# Antibody variants against a YgiT-type zinc finger protein

The target is a YgiT-type zinc finger domain-containing protein from Eubacteriales, possibly represented here by a single domain. Its binding site spans the N-terminal loop, several strands and a helical face.

Target sequence: MCMYCKNDKYKESTTTHVVNYKNCIIVVKNVPCLECEQCGEKYYSDAVVEKLERIVESVKKLMQEIAVVDYAMTA

Starting antibody Fv: VH: QVQLQESGAGLVKPSETLSLTCGVAGGSVIFSTWSWIRQPPGKGLEWIGEIIPFGNTHYNPSLKSRVTISVDTSKSQFSLKLSSVTAADTAVYYCARRLSAGVDGRGLGYWGQGTLVTVSS VL: DIQMTQSPSILSASVGDRVTITCRASQSISHYLAWYQQKPGKAPTLVIYDASTLQSGVPSRFSGTESGTEFTLTISSLQPDDFATYYCQQHYSYPWTFGQGTKLEIK

Backbone model:
């Protein structure tokens, strides 16, 4: 249920998530998300959050100024 | 284990901006919902607002025009700014994290120790 | 805004007592209610979420129930560690709102 408008219908969608930390920008493409059908607010499932954290932690170790990766990468 | 700690000036002059930072250890600031709550001395709890993983902010309407919540992922911290303060803004300020970062959001499972901010001439 | 009204404001009880604290919402909030415990000079701690689910590490003497818009926190056999102020909070609709608190004091 949407925390903003309380609609219980979501559409499955994808988004690009950008993380800024220190001197590095991490762009994660094709991240699954849920979009509220009524107000359009977007959310991640818990499973997606867990995978995103793994992807970001592995990419941080590369110490690049900019990294562009796909959510489908094995983390 | 997620650990939260508030920091910032304990004394703020009226009409100035209250500014607090919450340091986060034992977890990521990137994919969580982070909240600020306050408690005037001897009184109850008031939710100030929160920032969700997508970066959207939701503020208490009673404070909305004066509140900014932001996240600095490079420093593992998030912040509160409350502009144009008065004596009514004197309170203990808590930073907190919801139990779940997902769609359902369940109670505030992790709290900082709290920091008293006094608004006085 | 959804108002949360707690009763009683102050509750005096003895160790071993069964105590009940009530929180009423001004409209339907489904199961989106949390209970917090706060001791003097300390941050609140989460006791119950989703109206009736105990947070990890909370003793089983705590329970939560709901009936319509009324929510109840029950402590089945009061222990010395349970004397504190208790707050309910709804997380159904922004802004999140707390009840005014119930101070549970030793008799």
């Amino acid at each position: 249920m949407c925390m903003y408008c309380k609609n219980d219908k979501y559409k499955e969608s994808t988004t690009t998530h950008v993380v800024n930390y220190k001197n590095c920008i991490i762009v994660v493409k094709n991240v699954p998300c849920l979009e509220c059908e009524q107000c359009g607010e977007k959310y991640y499932s818990d499973a997606v959050v867990e995978k995103l954290e793994r992807i970001v932690e592995s990419v941080k170790k590369l110490m690049q100024e900019i990294a562009v990766v796909d959510y489908a990468m094995t983390a | 284990q997620v650990q939260l700690q508030e920091s910032g000036a304990g004394l703020v002059k009226p009409s100035e901006t209250l500014s607090l930072t919450c340091g986060v250890a034992g977890g990521s600031v990137i994919f969580s919902t982070w909240s600020w709550i306050r408690q005037p001395p001897g009184k109850g709890l008031e939710w100030i607002g929160e920032i969700i993983p997508f970066g959207n902010t939701h503020y208490n309407p009673s404070l909305k025009s004066r509140v900014t919540i932001s996240v600095d992922t490079s420093k593992s911290q998030f912040s509160l700014k409350l502009s144009s303060v008065t004596a009514a803004d004197t309170a203990v300020y808590y930073c907190a994290r919801r139990l779940s970062a997902g769609v359902d959001g369940r109670g505030l499972g992790y709290w900082g120790q709290g920091t008293l901010v006094t608004v006085s001439s | 805004d959804i108002q949360m009204t707690q009763s009683p404001s102050i509750l005096s009880a003895s160790v071993g007592d069964r105590v009940t604290i009530t929180c009423r919402a001004s409209q339907s909030i489904s199961h989106y209610l949390a209970w917090y415990q706060q001791k003097p000079g300390k941050a609140p701690t989460l006791v119950i979420y989703d109206a009736s689910t105990l947070q990890s590490g909370v003793p089983s003497r705590f329970s939560g129930t709901e009936s319509g818009t009324e929510f109840t926190l029950t402590i089945s056999s009061l222990q010395p560690d349970d004397f504190a102020t208790y707050y309910c909070q709804q997380h159904y609709s922004y802004p999140w709102t707390f009840g005014q608190g119930t101070k549970l004091e030793i008799k």

Numbering is sequential along each chain; antibody residues are marked VH or VL, and unmarked residues are the target's. Initially, CDR-H1 meets the helix around Val49 and Glu53, CDR-H2 and CDR-H3 cover the stretch from Glu41 to Asp46, and VL faces the N-terminal loop. All structures are computed, so every effect on binding is a prediction rather than a measurement.

## 1. VH position 100

VH Ser100Asn leaves predicted binding unchanged, and the starting design remains the running best. The CDR-H3 serine hydrogen-bonds to Asp46, whereas asparagine merely rests against it. A new backbone hydrogen bond between VH Gly102 and Tyr44 may compensate.

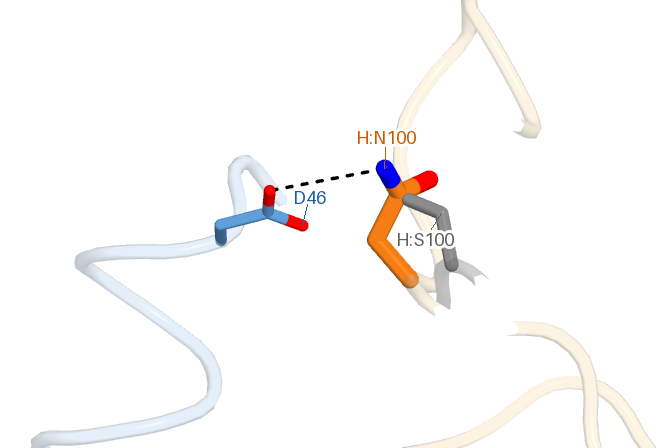
VH Ser100Asn beside Asp46, with the old side chain gray, the new one orange and target residues blue. Throughout, dashed lines are the polar contacts of just the one model drawn; the text counts only contacts that most of the models share.

## 2. VH positions 58, 103 and 104; VL position 92

VH His58Ile/Val103Phe/Asp104Trp with VL Tyr92Glu is a poorer predicted binder. The changes remove side chains that contact Tyr4 and Glu41 (VH His58), Tyr43 (VH Val103), and Met1 and Lys6 (VL Tyr92). Added aromatic bulk may crowd CDR-H3, but the complex cannot be modeled reliably.

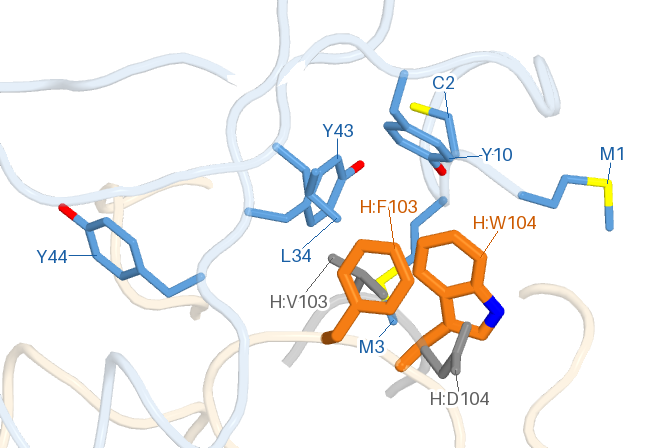
VH Val103Phe/Asp104Trp near Met1, Met3, Tyr10 and Tyr43.

## 3. VH positions 28 and 56

VH Ser28Glu/Asn56Arg is predicted to be neutral and is not retained. In CDR-H2, arginine turns a glancing contact with Glu41 into a salt bridge. In CDR-H1, glutamate trades serine's Glu53 contact for a salt bridge to Lys60 but approaches Glu57, where repulsion may offset the gains.

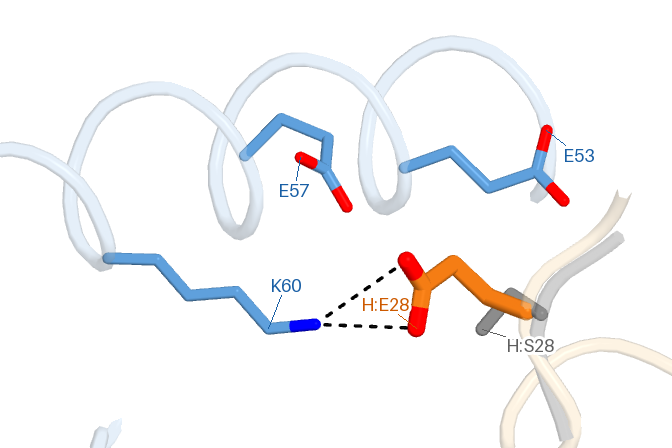
VH Ser28Glu near Glu53, Glu57 and Lys60.

## 4. VH positions 31 and 58; VL positions 92 and 96

With VH Phe31Arg/His58Met and VL Tyr92Gln/Trp96Ile, predicted binding is reduced. The original VH Phe31 lies against Val49, Leu52 and Val56, and VL Trp96 against Met3. A charge probably suits that nonpolar helical patch poorly, although no dependable structure is available to show this.

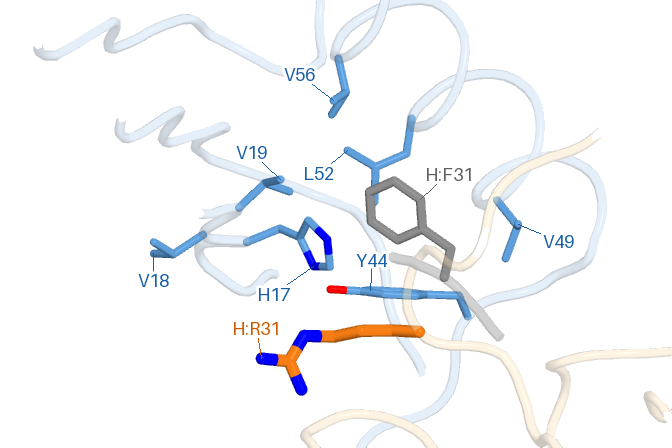
VH Phe31Arg among His17, Val19, Val49, Leu52 and Val56.

## 5. VH position 32; VL position 92

VH Ser32Arg with VL Tyr92Leu is a far better predicted binder and becomes the running best. Where serine makes no stable contact, the CDR-H1 arginine lies along Val49 and forms a salt bridge with Glu53. The CDR-L3 leucine keeps Met1 but loses Lys6. A long cationic side chain plausibly complements this acidic helix, though neither change is tested alone.

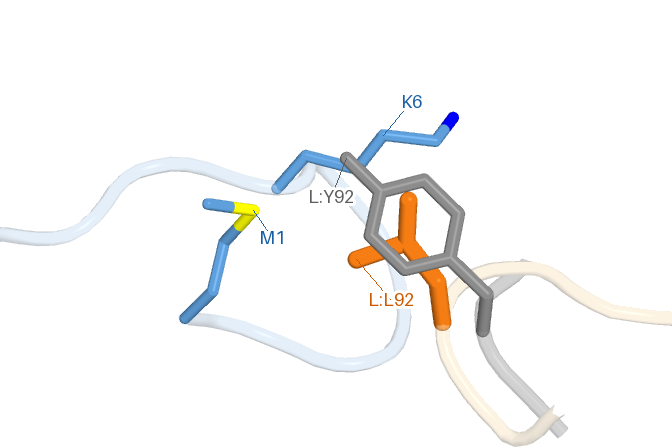
VL Tyr92Leu beside Met1 and Lys6.

## 6. VL position 94

VL Tyr94Leu outperforms the running best in silico and is carried forward. This CDR-L3 position shifts its packing from Met3 to Tyr4, which also gains a hydrogen bond from VH Glu50. The smaller side chain may let Tyr4 settle between the variable domains.

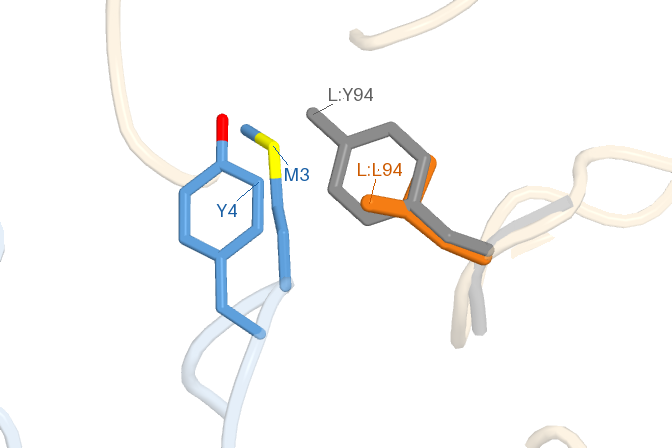
VL Tyr94Leu beside Met3 and Tyr4.

## 7. VH positions 28 and 101

VH Ser28His/Ala101Lys is predicted to be strongly deleterious. Histidine adds a hydrogen bond to Glu57, but the CDR-H3 lysine loses alanine's backbone hydrogen bond to Asp46. VH Arg32, which pairs with Asp46 in the running best, also loses that salt bridge. Disruption around Asp46 probably outweighs the peripheral gain.

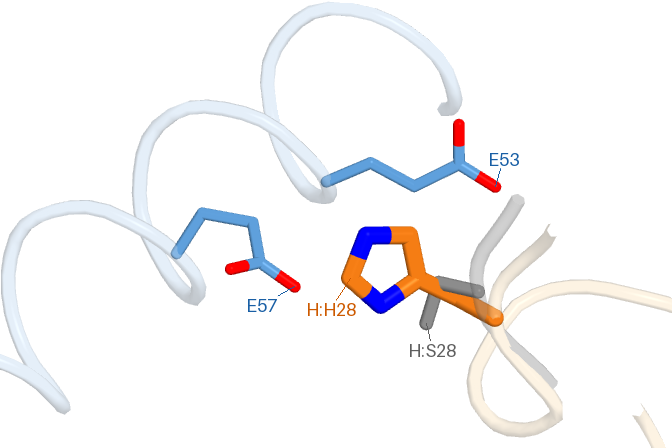
VH Ser28His beside Glu53 and Glu57.

## 8. VH positions 28 and 54; VL positions 30 and 92

VH Ser28Asp/Phe54Leu with VL Ser30Arg/Leu92Met underperforms markedly in silico. The CDR-H2 phenylalanine contacts His17, Lys42 and Tyr44, whereas leucine only grazes His17, and the aspartate loosens contact with Glu53. These losses appear to outweigh new VL packing against Met1 and Lys6.

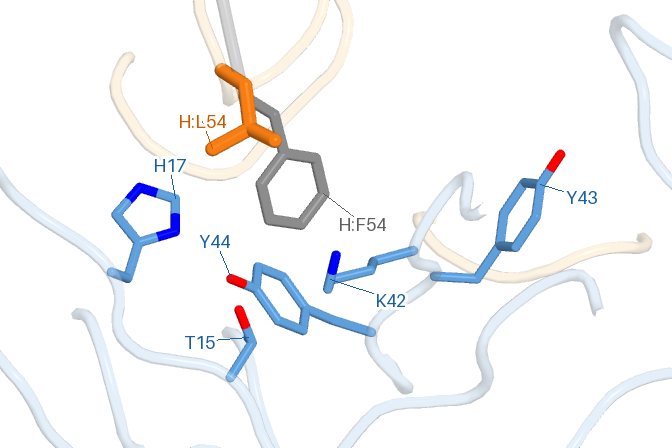
VH Phe54Leu near His17, Lys42 and Tyr44.

## 9. VH positions 28, 52, 53 and 106

VH Ser28Lys/Ile52Arg/Pro53His/Arg106Phe is a poorer predicted binder. The new lysine and arginine form salt bridges with Glu57 and Glu41, respectively, and histidine engages His17 and Tyr44. However, phenylalanine forfeits a hydrogen bond to the Met1 backbone, and Asp46 loses its bonds to VH Arg32 and VH Ala101. The displaced interactions may be worth more than their replacements.

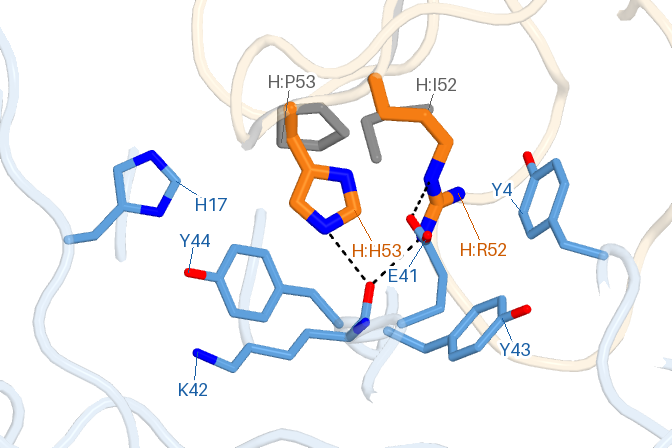
VH Ile52Arg/Pro53His near His17, Glu41, Lys42 and Tyr44.

## 10. VH positions 32, 50, 54 and 102

For VH Arg32Asn/Glu50Met/Phe54Pro/Gly102Arg, predicted binding is sharply reduced. The variant removes the charge paired with Asp46, a hydrogen-bond partner of Tyr4 and the ring beside His17, while enlarging a glycine bonded to the Tyr44 backbone. Any of these could matter, as the modeled arrangement is uncertain.

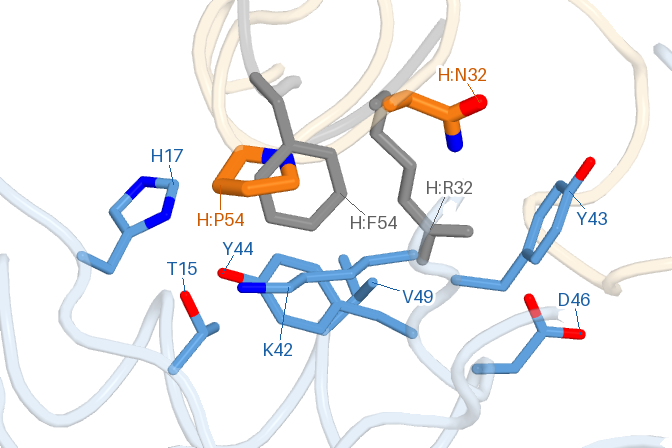
VH Arg32Asn/Phe54Pro near His17, Tyr44, Asp46 and Val49.

## 11. VH position 31

VH Phe31Met is predicted to be very harmful. Methionine retains His17, Val49, Leu52 and Glu53 but loses Val19 and Val56, and the salt bridge from VH Arg32 to Asp46 disappears. A flexible chain seemingly fills this strand–helix surface less well than a broad, rigid ring.

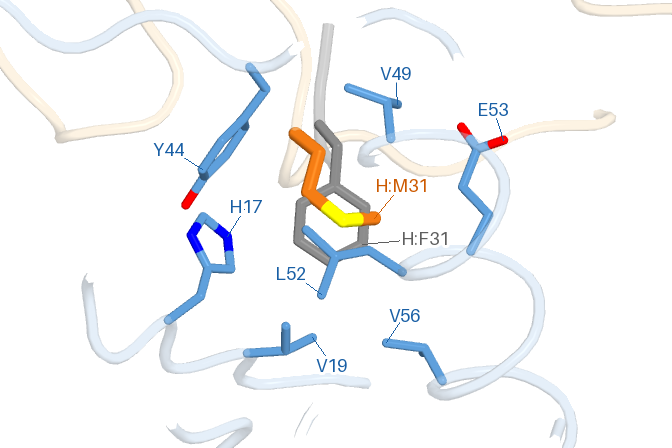
VH Phe31Met among His17, Val19, Val49, Leu52 and Val56.

## 12. VH positions 32 and 50; VL positions 93 and 94

VH Arg32Phe/Glu50Asp with VL Ser93Pro/Leu94Lys is a much poorer predicted binder. Phenylalanine preserves contact with Val49 but cannot pair with Asp46. Tyr4 loses both its hydrogen bond to VH Glu50 and its packing against VL Leu94. New CDR-L3 contacts with Met3 and Lys6 apparently fail to compensate.

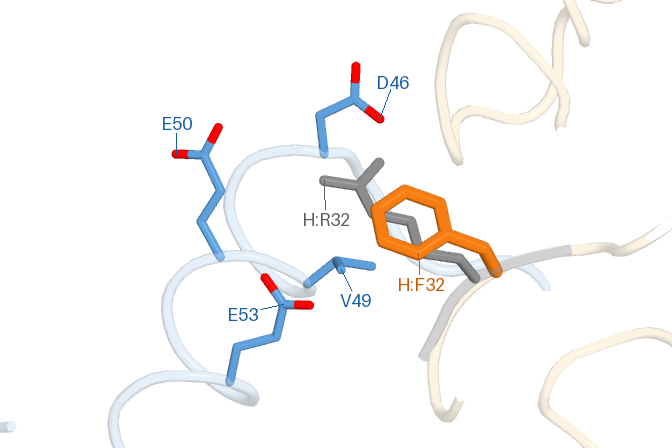
VH Arg32Phe near Asp46, Val49 and Glu53.

## 13. VH position 98

With VH Arg98Leu alone, predicted binding is greatly reduced. The CDR-H3 arginine lies against Met3, while leucine makes no lasting target contact; VL Leu92 also shifts from Met1 to Lys6. Arginine's reach may help seat the N-terminal loop even without a salt bridge to the target.

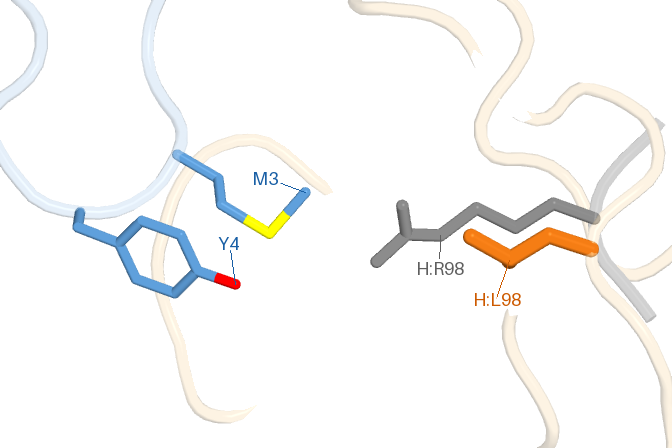
VH Arg98Leu beside Met3 and Tyr4.

## 14. VH positions 53, 54 and 100; VL position 94

VH Pro53Met/Phe54Tyr/Ser100Thr with VL Leu94Ile underperforms substantially in silico. Methionine reaches Tyr44 and isoleucine maintains Tyr4 packing. Tyrosine hydrogen-bonds to His17 but leaves Lys42 and Tyr44, while threonine loses the hydrogen bond to Asp46. Because variant 1 tolerates losing that bond, rearrangement of CDR-H2 seems the likelier cause.

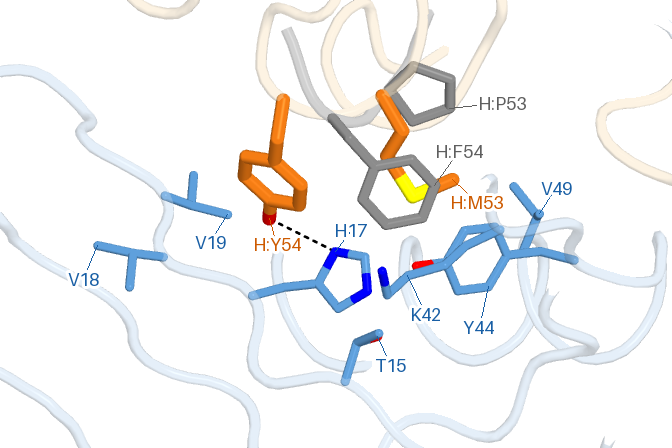
VH Pro53Met/Phe54Tyr near His17, Val18, Lys42 and Tyr44.

## 15. VH position 31

VH Phe31Tyr is predicted to be highly deleterious. The ring keeps its helical contacts but loses Val19. As in variant 11, VH Phe54 parts from His17, and framework VH Ser74 loses its hydrogen bond to the Lys22 backbone. The added hydroxyl may fit this largely nonpolar site poorly and displace neighboring loops.

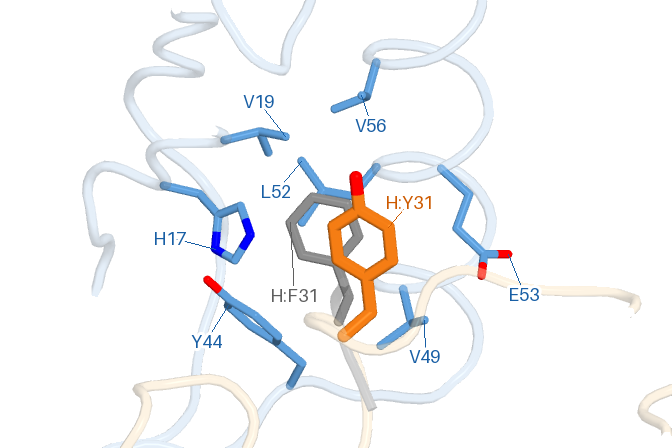
VH Phe31Tyr among His17, Val19, Val49, Leu52 and Val56.

## 16. VL position 30

VL Ser30Tyr is predicted to be harmless but offers no advantage and is not kept. Tyrosine rests against Met1, which the CDR-L1 serine only brushes. Extra packing at this edge appears to contribute little.

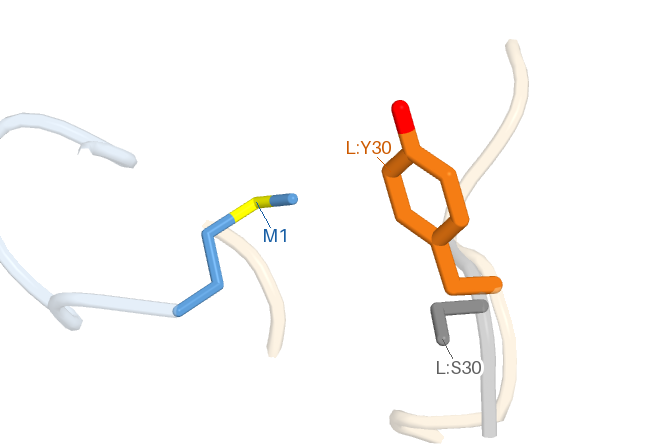
VL Ser30Tyr beside Met1.

## 17. VH positions 52, 58 and 103; VL position 92

With VH Ile52Asn/His58Glu/Val103Pro and VL Leu92Tyr, predicted binding is improved, and all four changes are retained. Asparagine hydrogen-bonds to Glu41, which isoleucine scarcely contacts. The restored tyrosine regains packing and a backbone hydrogen bond with Lys6, which also bonds to VL Ser93. Glutamate maintains contact with Tyr4, and proline keeps Tyr10 and Tyr43 while possibly stiffening CDR-H3. The added polar contacts may explain the gain, but individual contributions are unresolved.

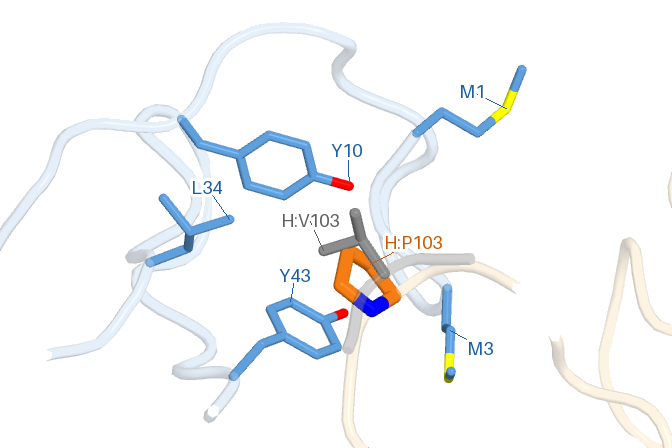
VH Val103Pro near Tyr10, Leu34 and Tyr43.

## The resulting design and the target's preferences

Variant 17 is the best overall and a far better predicted binder than the start, from which it differs by VH Ser32Arg/Ile52Asn/His58Glu/Val103Pro and VL Tyr94Leu.

Final sequence: VH: QVQLQESGAGLVKPSETLSLTCGVAGGSVIFRTWSWIRQPPGKGLEWIGEINPFGNTEYNPSLKSRVTISVDTSKSQFSLKLSSVTAADTAVYYCARRLSAGPDGRGLGYWGQGTLVTVSS VL: DIQMTQSPSILSASVGDRVTITCRASQSISHYLAWYQQKPGKAPTLVIYDASTLQSGVPSRFSGTESGTEFTLTISSLQPDDFATYYCQQHYSLPWTFGQGTKLEIK

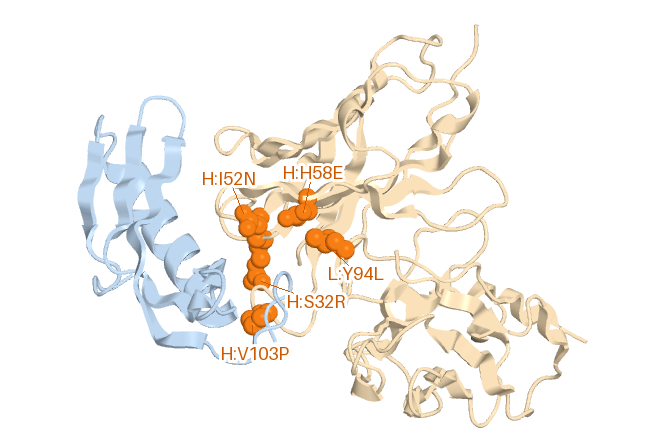
The final complex, with the target pale blue, the binder pale orange and side chains that differ from the start as orange spheres.

The predictions most directly favor phenylalanine at VH 31 for the hydrophobic strand–helix patch, arginine at VH 98 against Met3, and leucine over tyrosine at VL 94 beside Tyr4. Combined changes suggest, less certainly, arginine at VH 32 for the acidic helix, phenylalanine at VH 54, and hydrogen-bonding side chains at VH 50 and VH 52 for Tyr4 and Glu41. They also point to small residues at VH 101 and VH 102, where the backbone meets Asp46 and Tyr44.

The predictions disfavor a flexible or hydroxyl-bearing replacement for VH Phe31, shortening VH Arg98 to leucine, and changes that separate VH Arg32 from Asp46. Extra contacts at VH 28 or VL 30 bring no evident predicted benefit, so the models favor preserving the central packing and the Asp46 interactions over extending the rim.